# Designing a minibinder against an ArsR/SmtB transcription factor

A cysteine sits amid leucines, lysines and aromatic rings on the surface studied here. It belongs to our target, an ArsR/SmtB family transcription factor from Paenibacillus, and the binder is a helical protein of 89 residues.

Target sequence: MPEMEMLSDVCKLLGDKMRLSILSLLKERELCVYEIVELVQTSQPNVSQHMRKLKAGGLVKETKKGQWVFYSLNIEDKPFLHEFFQYLPSQKEKVNAVSCKDLNCCD

Starting binder: PPFSPEELERRLERVERAIDAIVEEYREVRAERAIGRATPEDGIELIAAAFRLMALWLDILLNNPEALEGFDPEEEARRRIEEVRARRQ

Structure prediction before any mutation:
Amino acid sequence: MPEMEMLSDVCKLLGDKMRLSILSLLKERELCVYEIVELVQTSQPNVSQHMRKLKAGGLVKETKKGQWVFYSLNIEDKPFLHEFFQYLPSQKEKVNAVSCKDLNCCD
Amino acid sequence: PPFSPEELERRLERVERAIDAIVEEYREVRAERAIGRATPEDGIELIAAAFRLMALWLDILLNNPEALEGFDPEEEARRRIEEVRARRQ
């Protein structure tokens, strides 16, 4: 069943601690790659690899703002993910401690 | 070739027990987080483990029972739970 195969693919994407951590941060607001790197404390190539997988799986989208690329959740057409994301712990304080101006990735 | 219904059921039940164990620990971690005794990372790790087990469950259901070859889902759940608990001690 195509729906079951799509659900399996989504579960495989979410079944990685780094990718799920990134998604929990994006639940709070859109972030540029430099903010994500700072927040998850790993290398930029590693973050970029995970973002490519999340984008290819349709769970995140890119928005270009000036010369910078921002990532946001792409789950509006996936209502069951809205329910699952409510179980992710809040990351508001962690995300609010990072400034895109300090990382030079916003105007 | 497909596994018998009984063999598929047994494989699914092993994964379901592992998921149940992860979910039970997540409930405790969430309660501990509310009082400052657990971190967001503790919960995220358990949720990721649950998604990995759900992906395995779906692989078995779609007649890919080889997904359990060399893998014990209940032992993996136990190991993950022990690692999360150890960080809080």

All structures and binding outcomes here are computed, and none has been checked by experiment.

The binder's helix 2 supplies most of the starting interface, running from target P89 past the cysteine, C11, to M4. Each trial mutates the current lead, which is initially the starting binder.

## Trial 1: R30K/P40L/F51Y/R52E

Binder R30 grazes target Y87, P40 rests on P89, F51 packs against C11, L14 and F84, and R52 hydrogen-bonds to the G15 backbone. With these mutations, the design is predicted to bind far worse. No reliable pose emerges. Burying a tyrosine hydroxyl in a hydrophobic patch may be costly, but any of the four could be responsible.

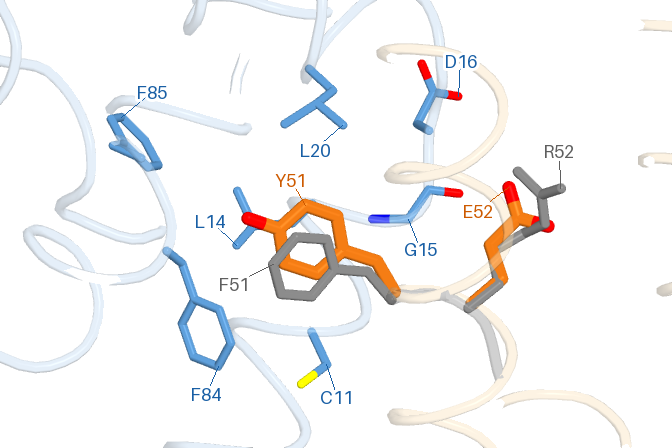
F51Y and R52E near target C11, L14, G15 and F84, overlaid on the lead's pose, with old side chains gray, new ones orange and target residues blue. Dashes in these pictures mark polar contacts in a single prediction; the text follows the consensus of the predictions, so the two can differ.

## Trial 2: E41Q/L61H

Binder E41 forms a salt bridge with target K94, and L61 packs on M4. Against the current lead, the pair likely loses on binding. Q41 only brushes target K17 and S21, while H61 still meets M4. The lost charge pair or the more polar partner for methionine could explain it.

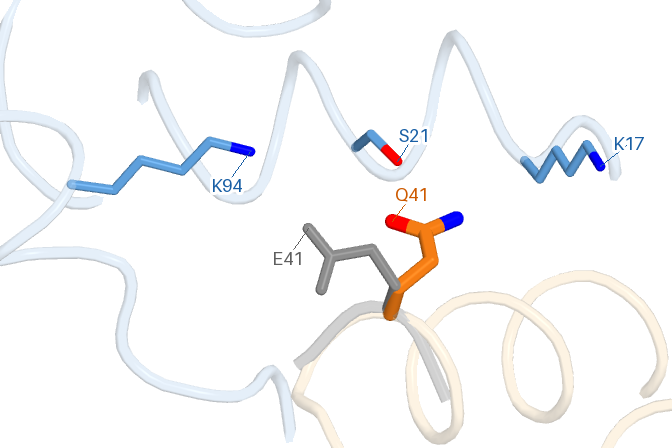
E41Q with target K17, S21 and K94.

## Trial 3: E45Q/F51I/D59E/L61F

Binder E45 pairs with target K17, and D59 with K12 and S8. F51 covers the C11 patch, and L61 touches M4. Think of this set as a large predicted downgrade. The model cannot place the binder confidently, perhaps because a charge and a central ring disappear together.

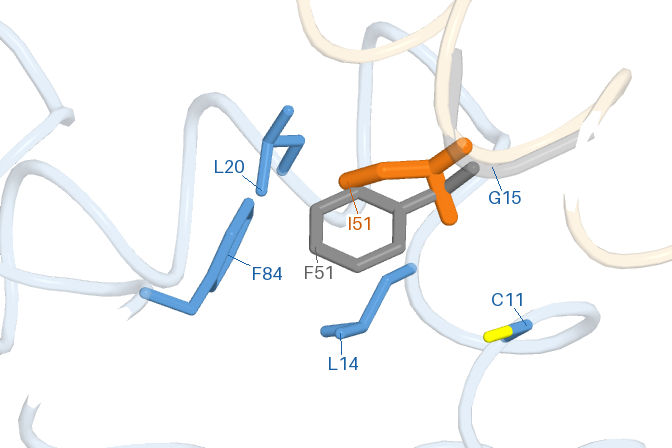
F51I with target C11, L14 and F84.

## Trial 4: E41L/L58F

Binder E41 pairs with target K94, while L58 lies against M4, L7 and S8. The predicted outcome is a loss of affinity. L41 trades the salt bridge for packing on target K17. F58 additionally reaches C11, but binder L62 loses M4, so the larger ring may displace its neighbor.

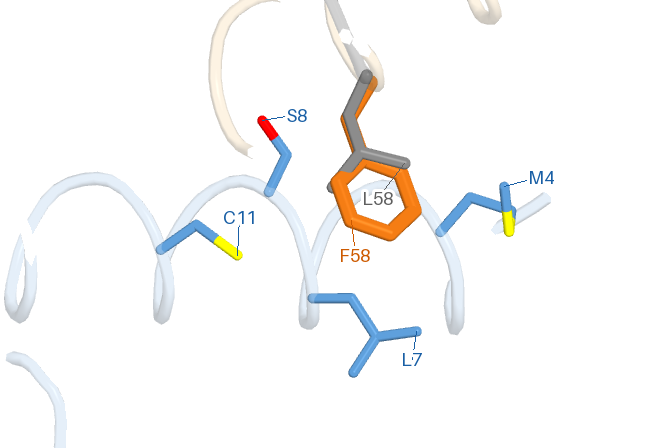
L58F with target M4, L7, S8 and C11.

## Trial 5: E45W/A48N/M54D/L58I

Binder E45 pairs with target K17, A48 skims the region around G15, M54 grazes C11, and L58 meets M4, L7 and S8. Under these mutations, computed affinity falls sharply. There is no dependable pose to inspect. Burying polar groups at 48 and 54, where they would shed water, is one plausible cost.

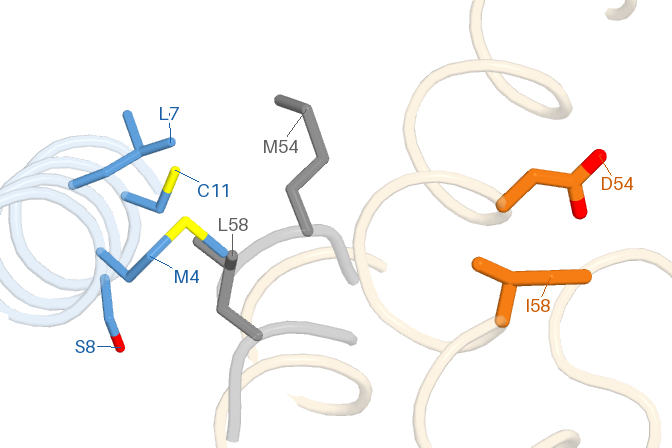
L58I and M54D near target M4, L7, S8 and C11, overlaid on the lead's pose.

## Trial 6: I44V/L58I

Binder I44 packs on target L20, S21 and P89, and L58 on M4, L7 and S8. Incorporating both mutations is expected to reduce affinity greatly. I58 keeps its partners, V44 loses S21, and binder E45 and I47 lose packing on target K17 and L88. Even conservative swaps may unsettle a helix's fit, although these shifts hardly explain so large a drop.

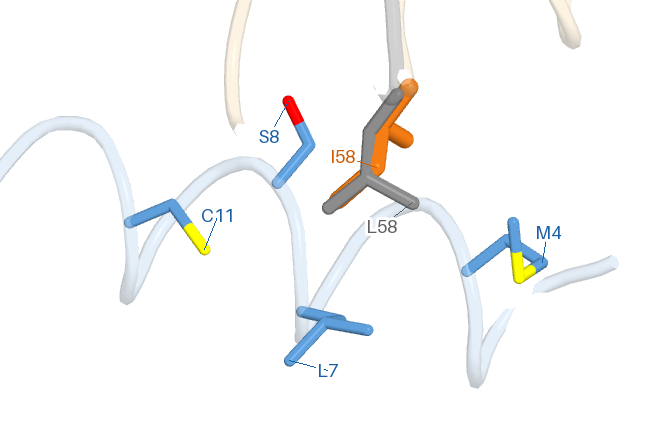
L58I with target M4, L7, S8 and C11.

## Trial 7: G43F/R52Q

Binder G43 has no consistent contact, while R52 hydrogen-bonds to the backbone of target G15. With this pair in place, the design is predicted to bind better, and it becomes the current lead. F43 packs on target P89, whereas Q52 only grazes G15. The new ring-on-proline packing may outweigh the lost bond, though neither mutation is tested alone.

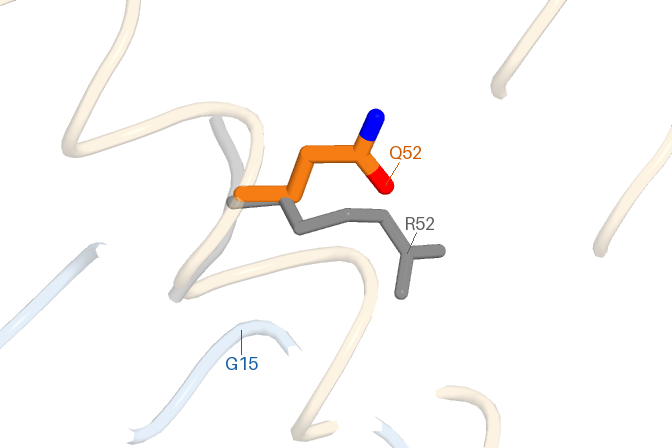
R52Q with target G15.

## Trial 8: E45D/F51K

Binder E45 pairs with target K17, and F51 covers C11, L14 and F84. Against the current lead, this variant likely loses on binding by a wide margin. The pose changes: D45 has no lasting contact, and K51 packs on target F80 and F84 while pairing with E83. The original hydrophobic patch probably cannot accommodate a charge.

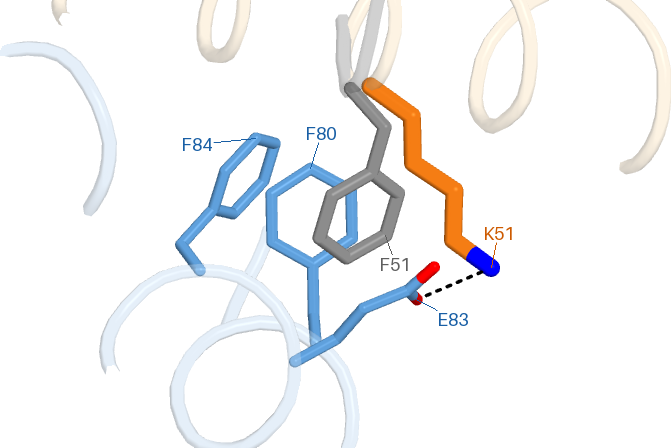
F51K with target F80, E83 and F84, the old binder overlaid on the new pose.

## Trial 9: F51L/L61M

Binder F51 contacts target C11, L14 and F84, and L61 contacts M4. Think of these swaps as a downgrade in predicted binding. M61 retains M4. L51 touches L14, G15, L20 and F84 but leaves C11, and binder I44 loses target L20. Hydrophobicity alone may not replace the broad shape of a ring.

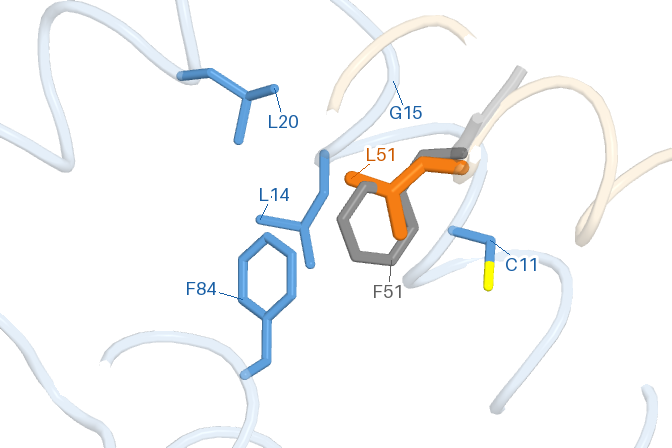
F51L with target C11, L14, G15, L20 and F84.

## Trial 10: A55L/L61F

Binder A55 sits against target C11 and K12, with L61 on M4. The prediction is a loss of affinity. F61 keeps M4 and L55 adds S8, but binder D59 loses its salt bridge to target K12, and I44 loses L20. Extra bulk may pry the helix away, despite hydrogen bonds gained by binder Y26 and Q52.

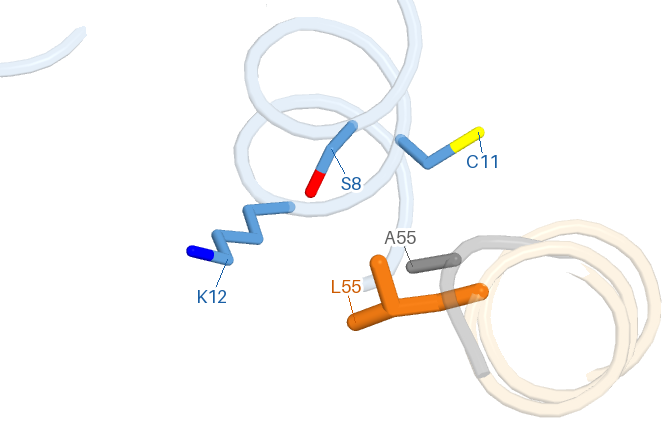
A55L with target S8, C11 and K12.

## Trial 11: L12R/A18G/Q52K/L56A

Binder L12, A18 and L56 have no regular target contacts, and Q52 brushes target G15. Under these mutations, modelled affinity goes down. K52 only skims C11 and G15, and binder R87 comes near the like-charged target K17. The contacts give no clear explanation, though a helix glycine and two lost leucines could weaken the binder's own fold.

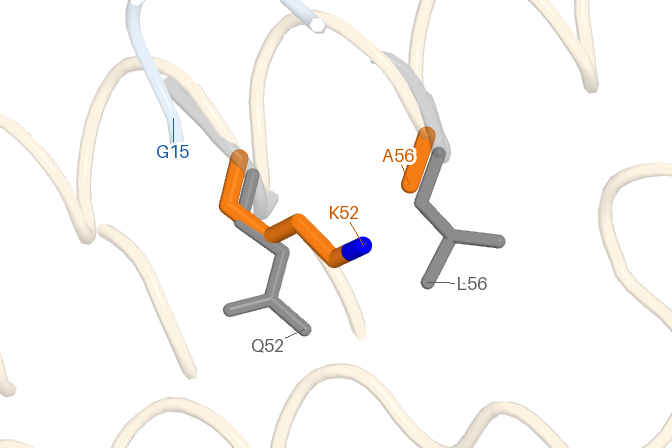
Q52K and L56A with target G15.

## Trial 12: R27D/P40I

Binder R27 does not engage the target, while P40 rests on target P89. Incorporating the pair is predicted to boost affinity, making this the current lead. D27 stays out of contact, but I40 spans target P89 and Q91. Binder Y26 and Q52 regain hydrogen bonds to the backbones of target Y87 and G15. Fuller coverage of the loop may seat the binder better.

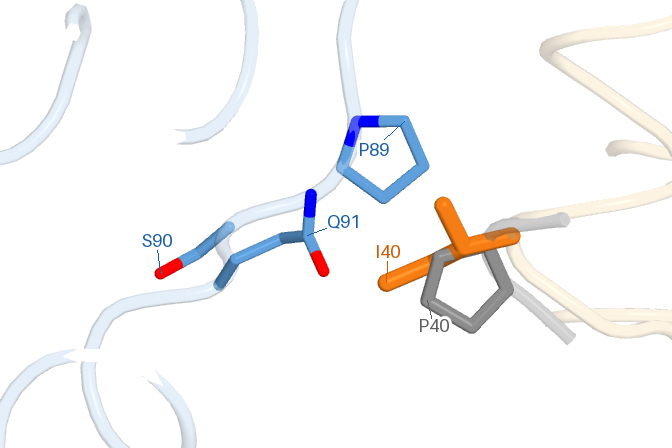
P40I with target P89, S90 and Q91.

## Trial 13: L61Q/L62Y

Binder L61 and L62 both pack on target M4, and L62 also meets E5. With these replacements, the design is expected to bind worse. Q61 falls out of contact, and Y62 keeps only M4. The exposed methionine seems to prefer nonpolar cover.

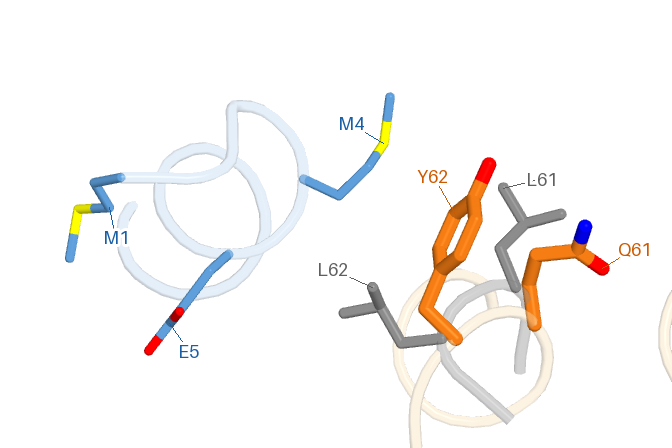
L62Y and L61Q with target M1, M4 and E5.

## Trial 14: I44G/L62F

Binder I44 now packs on target K17 and L20, and L62 on M4 and E5. Against the current lead, the pair likely loses heavily on binding. No trustworthy complex is found. Glycine removes a packing side chain and tends to loosen helices, making it the likelier cause, though F62 may contribute.

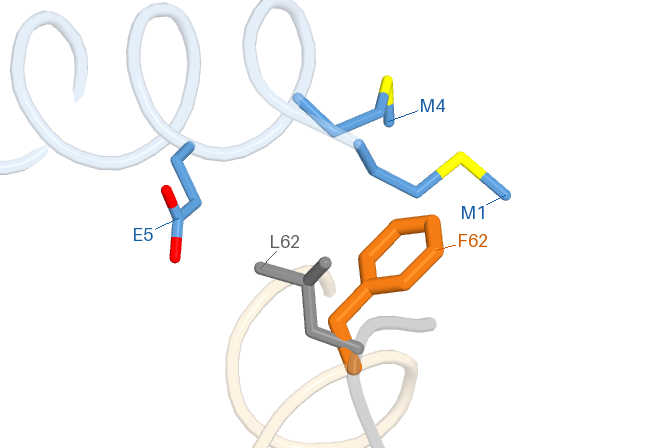
L62F with target M1, M4 and E5.

## Trial 15: Q52R/L62E

Binder Q52 hydrogen-bonds to the backbone of target G15, and L62 covers M4 and E5. Think of this as a predicted downgrade. R52 preserves that bond. E62 keeps M4 and bonds to the E5 backbone, but binder E45 loses its salt bridge to target K17. Placing one glutamate beside another may also be unfavorable.

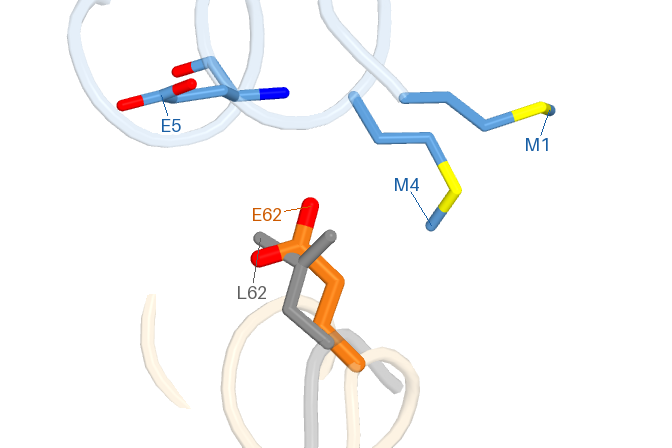
L62E with target M1, M4 and E5.

## Trial 16: Y26M/R30L/R33I/I47A

Binder Y26 hydrogen-bonds to the backbone of target Y87, R30 and R33 make no stable contact, and I47 packs on L20 and L88. The predicted outcome is a gain of affinity, and this becomes the current lead.

M26 merely brushes target F84, but L30 covers Y87 and P89, and I33 joins it on P89. A47 meets F84, while binder F43 moves from target P89 to F84 and L88. Plausibly, helix 1 adds hydrophobic cover while the alanine makes room for the ring, but the credit belongs to the set.

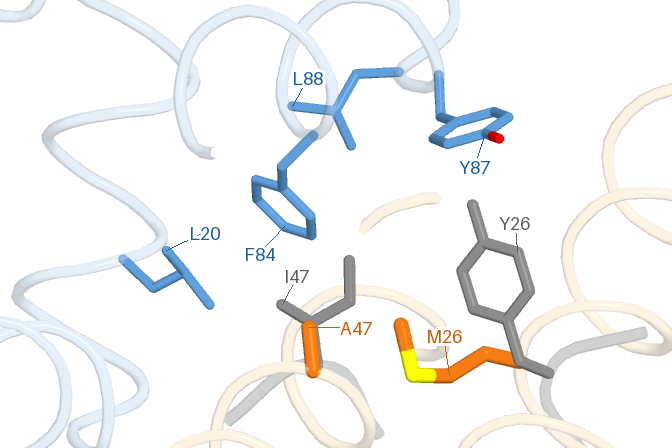
I47A and Y26M with target L20, F84, Y87 and L88.

## Trial 17: E41K/I44M/A48S/L58K

Binder E41 grazes target K17, I44 meets L20 and S21, A48 lies on G15 and D16, and L58 on L7 and S8. Under these mutations, predicted affinity drops steeply. The binder has no convincing placement. Lysine may be repelled by target K17 at position 41 and poorly solvated at 58.

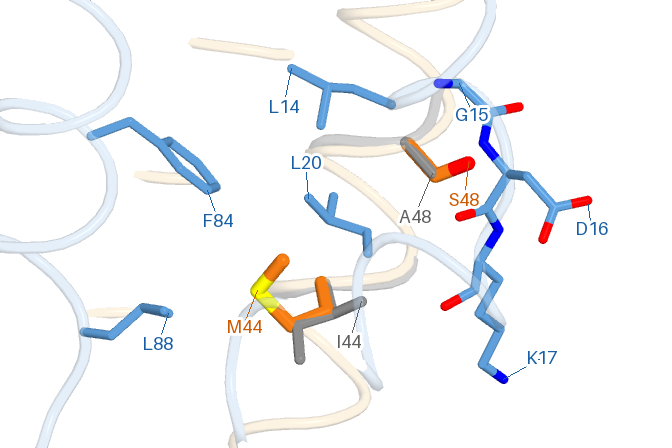
I44M and A48S near target G15, D16, K17 and L20, overlaid on the lead's pose.

## Trial 18: I40A/A47I

Binder I40 spans target P89 and Q91, and A47 touches F84. Incorporating this pair is expected to reduce affinity greatly. A40 keeps both partners with less surface, and I47 adds target L20. Binder F43 shifts from target F84 back toward P89, while E45 and A48 lose packing on K17 and G15. Isoleucine was tolerated at 47 earlier, but may crowd the rearranged interface.

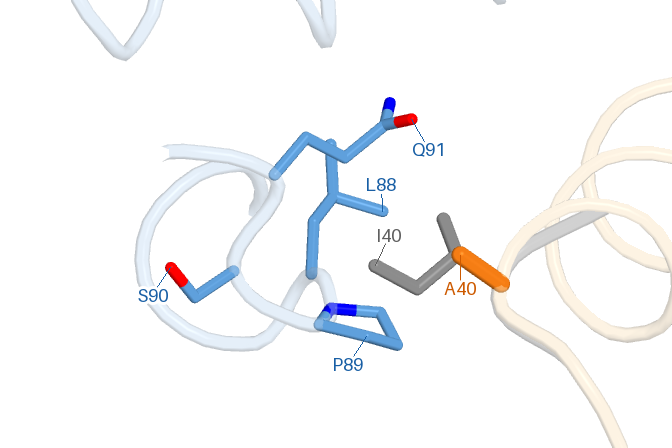
I40A with target L88, P89, S90 and Q91.

## What the predictions favor

The best design comes from trial 16 and carries G43F/R52Q, R27D/P40I and Y26M/R30L/R33I/I47A. It has a confidently modelled interface and is predicted to bind far better than the start.

Final binder: PPFSPEELERRLERVERAIDAIVEEMDEVLAEIAIGRATIEDFIELAAAAFQLMALWLDILLNNPEALEGFDPEEEARRRIEEVRARRQ

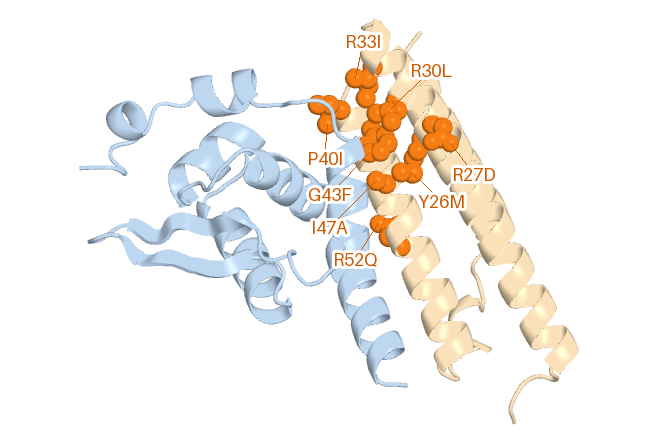
The final complex, with the target pale blue, the binder pale orange and side chains that differ from the start as orange spheres.

Because every trial combines mutations, preferences at single positions are inferences. The predictions favor a continuous hydrophobic face. Binder L30, I33 and I40 surround target P89, F43 covers F84 and L88, I44 meets L20, and F51 lies against L14, L20 and F84. Leucines at binder positions 58, 61 and 62 cover the target helix from M4 to S8.

Small side chains suit binder positions 47, 48 and 55, where the surfaces approach closely. The polar contacts to keep are binder E45 with target K17, D59 with K12 and S8, and Q52 with the G15 backbone.

The predictions disfavor replacing the phenylalanine at binder position 51, shrinking 44, enlarging 55, or putting polar or charged groups in place of the interface leucines. They also argue against adding a contact at the expense of the neighboring packing and salt bridges.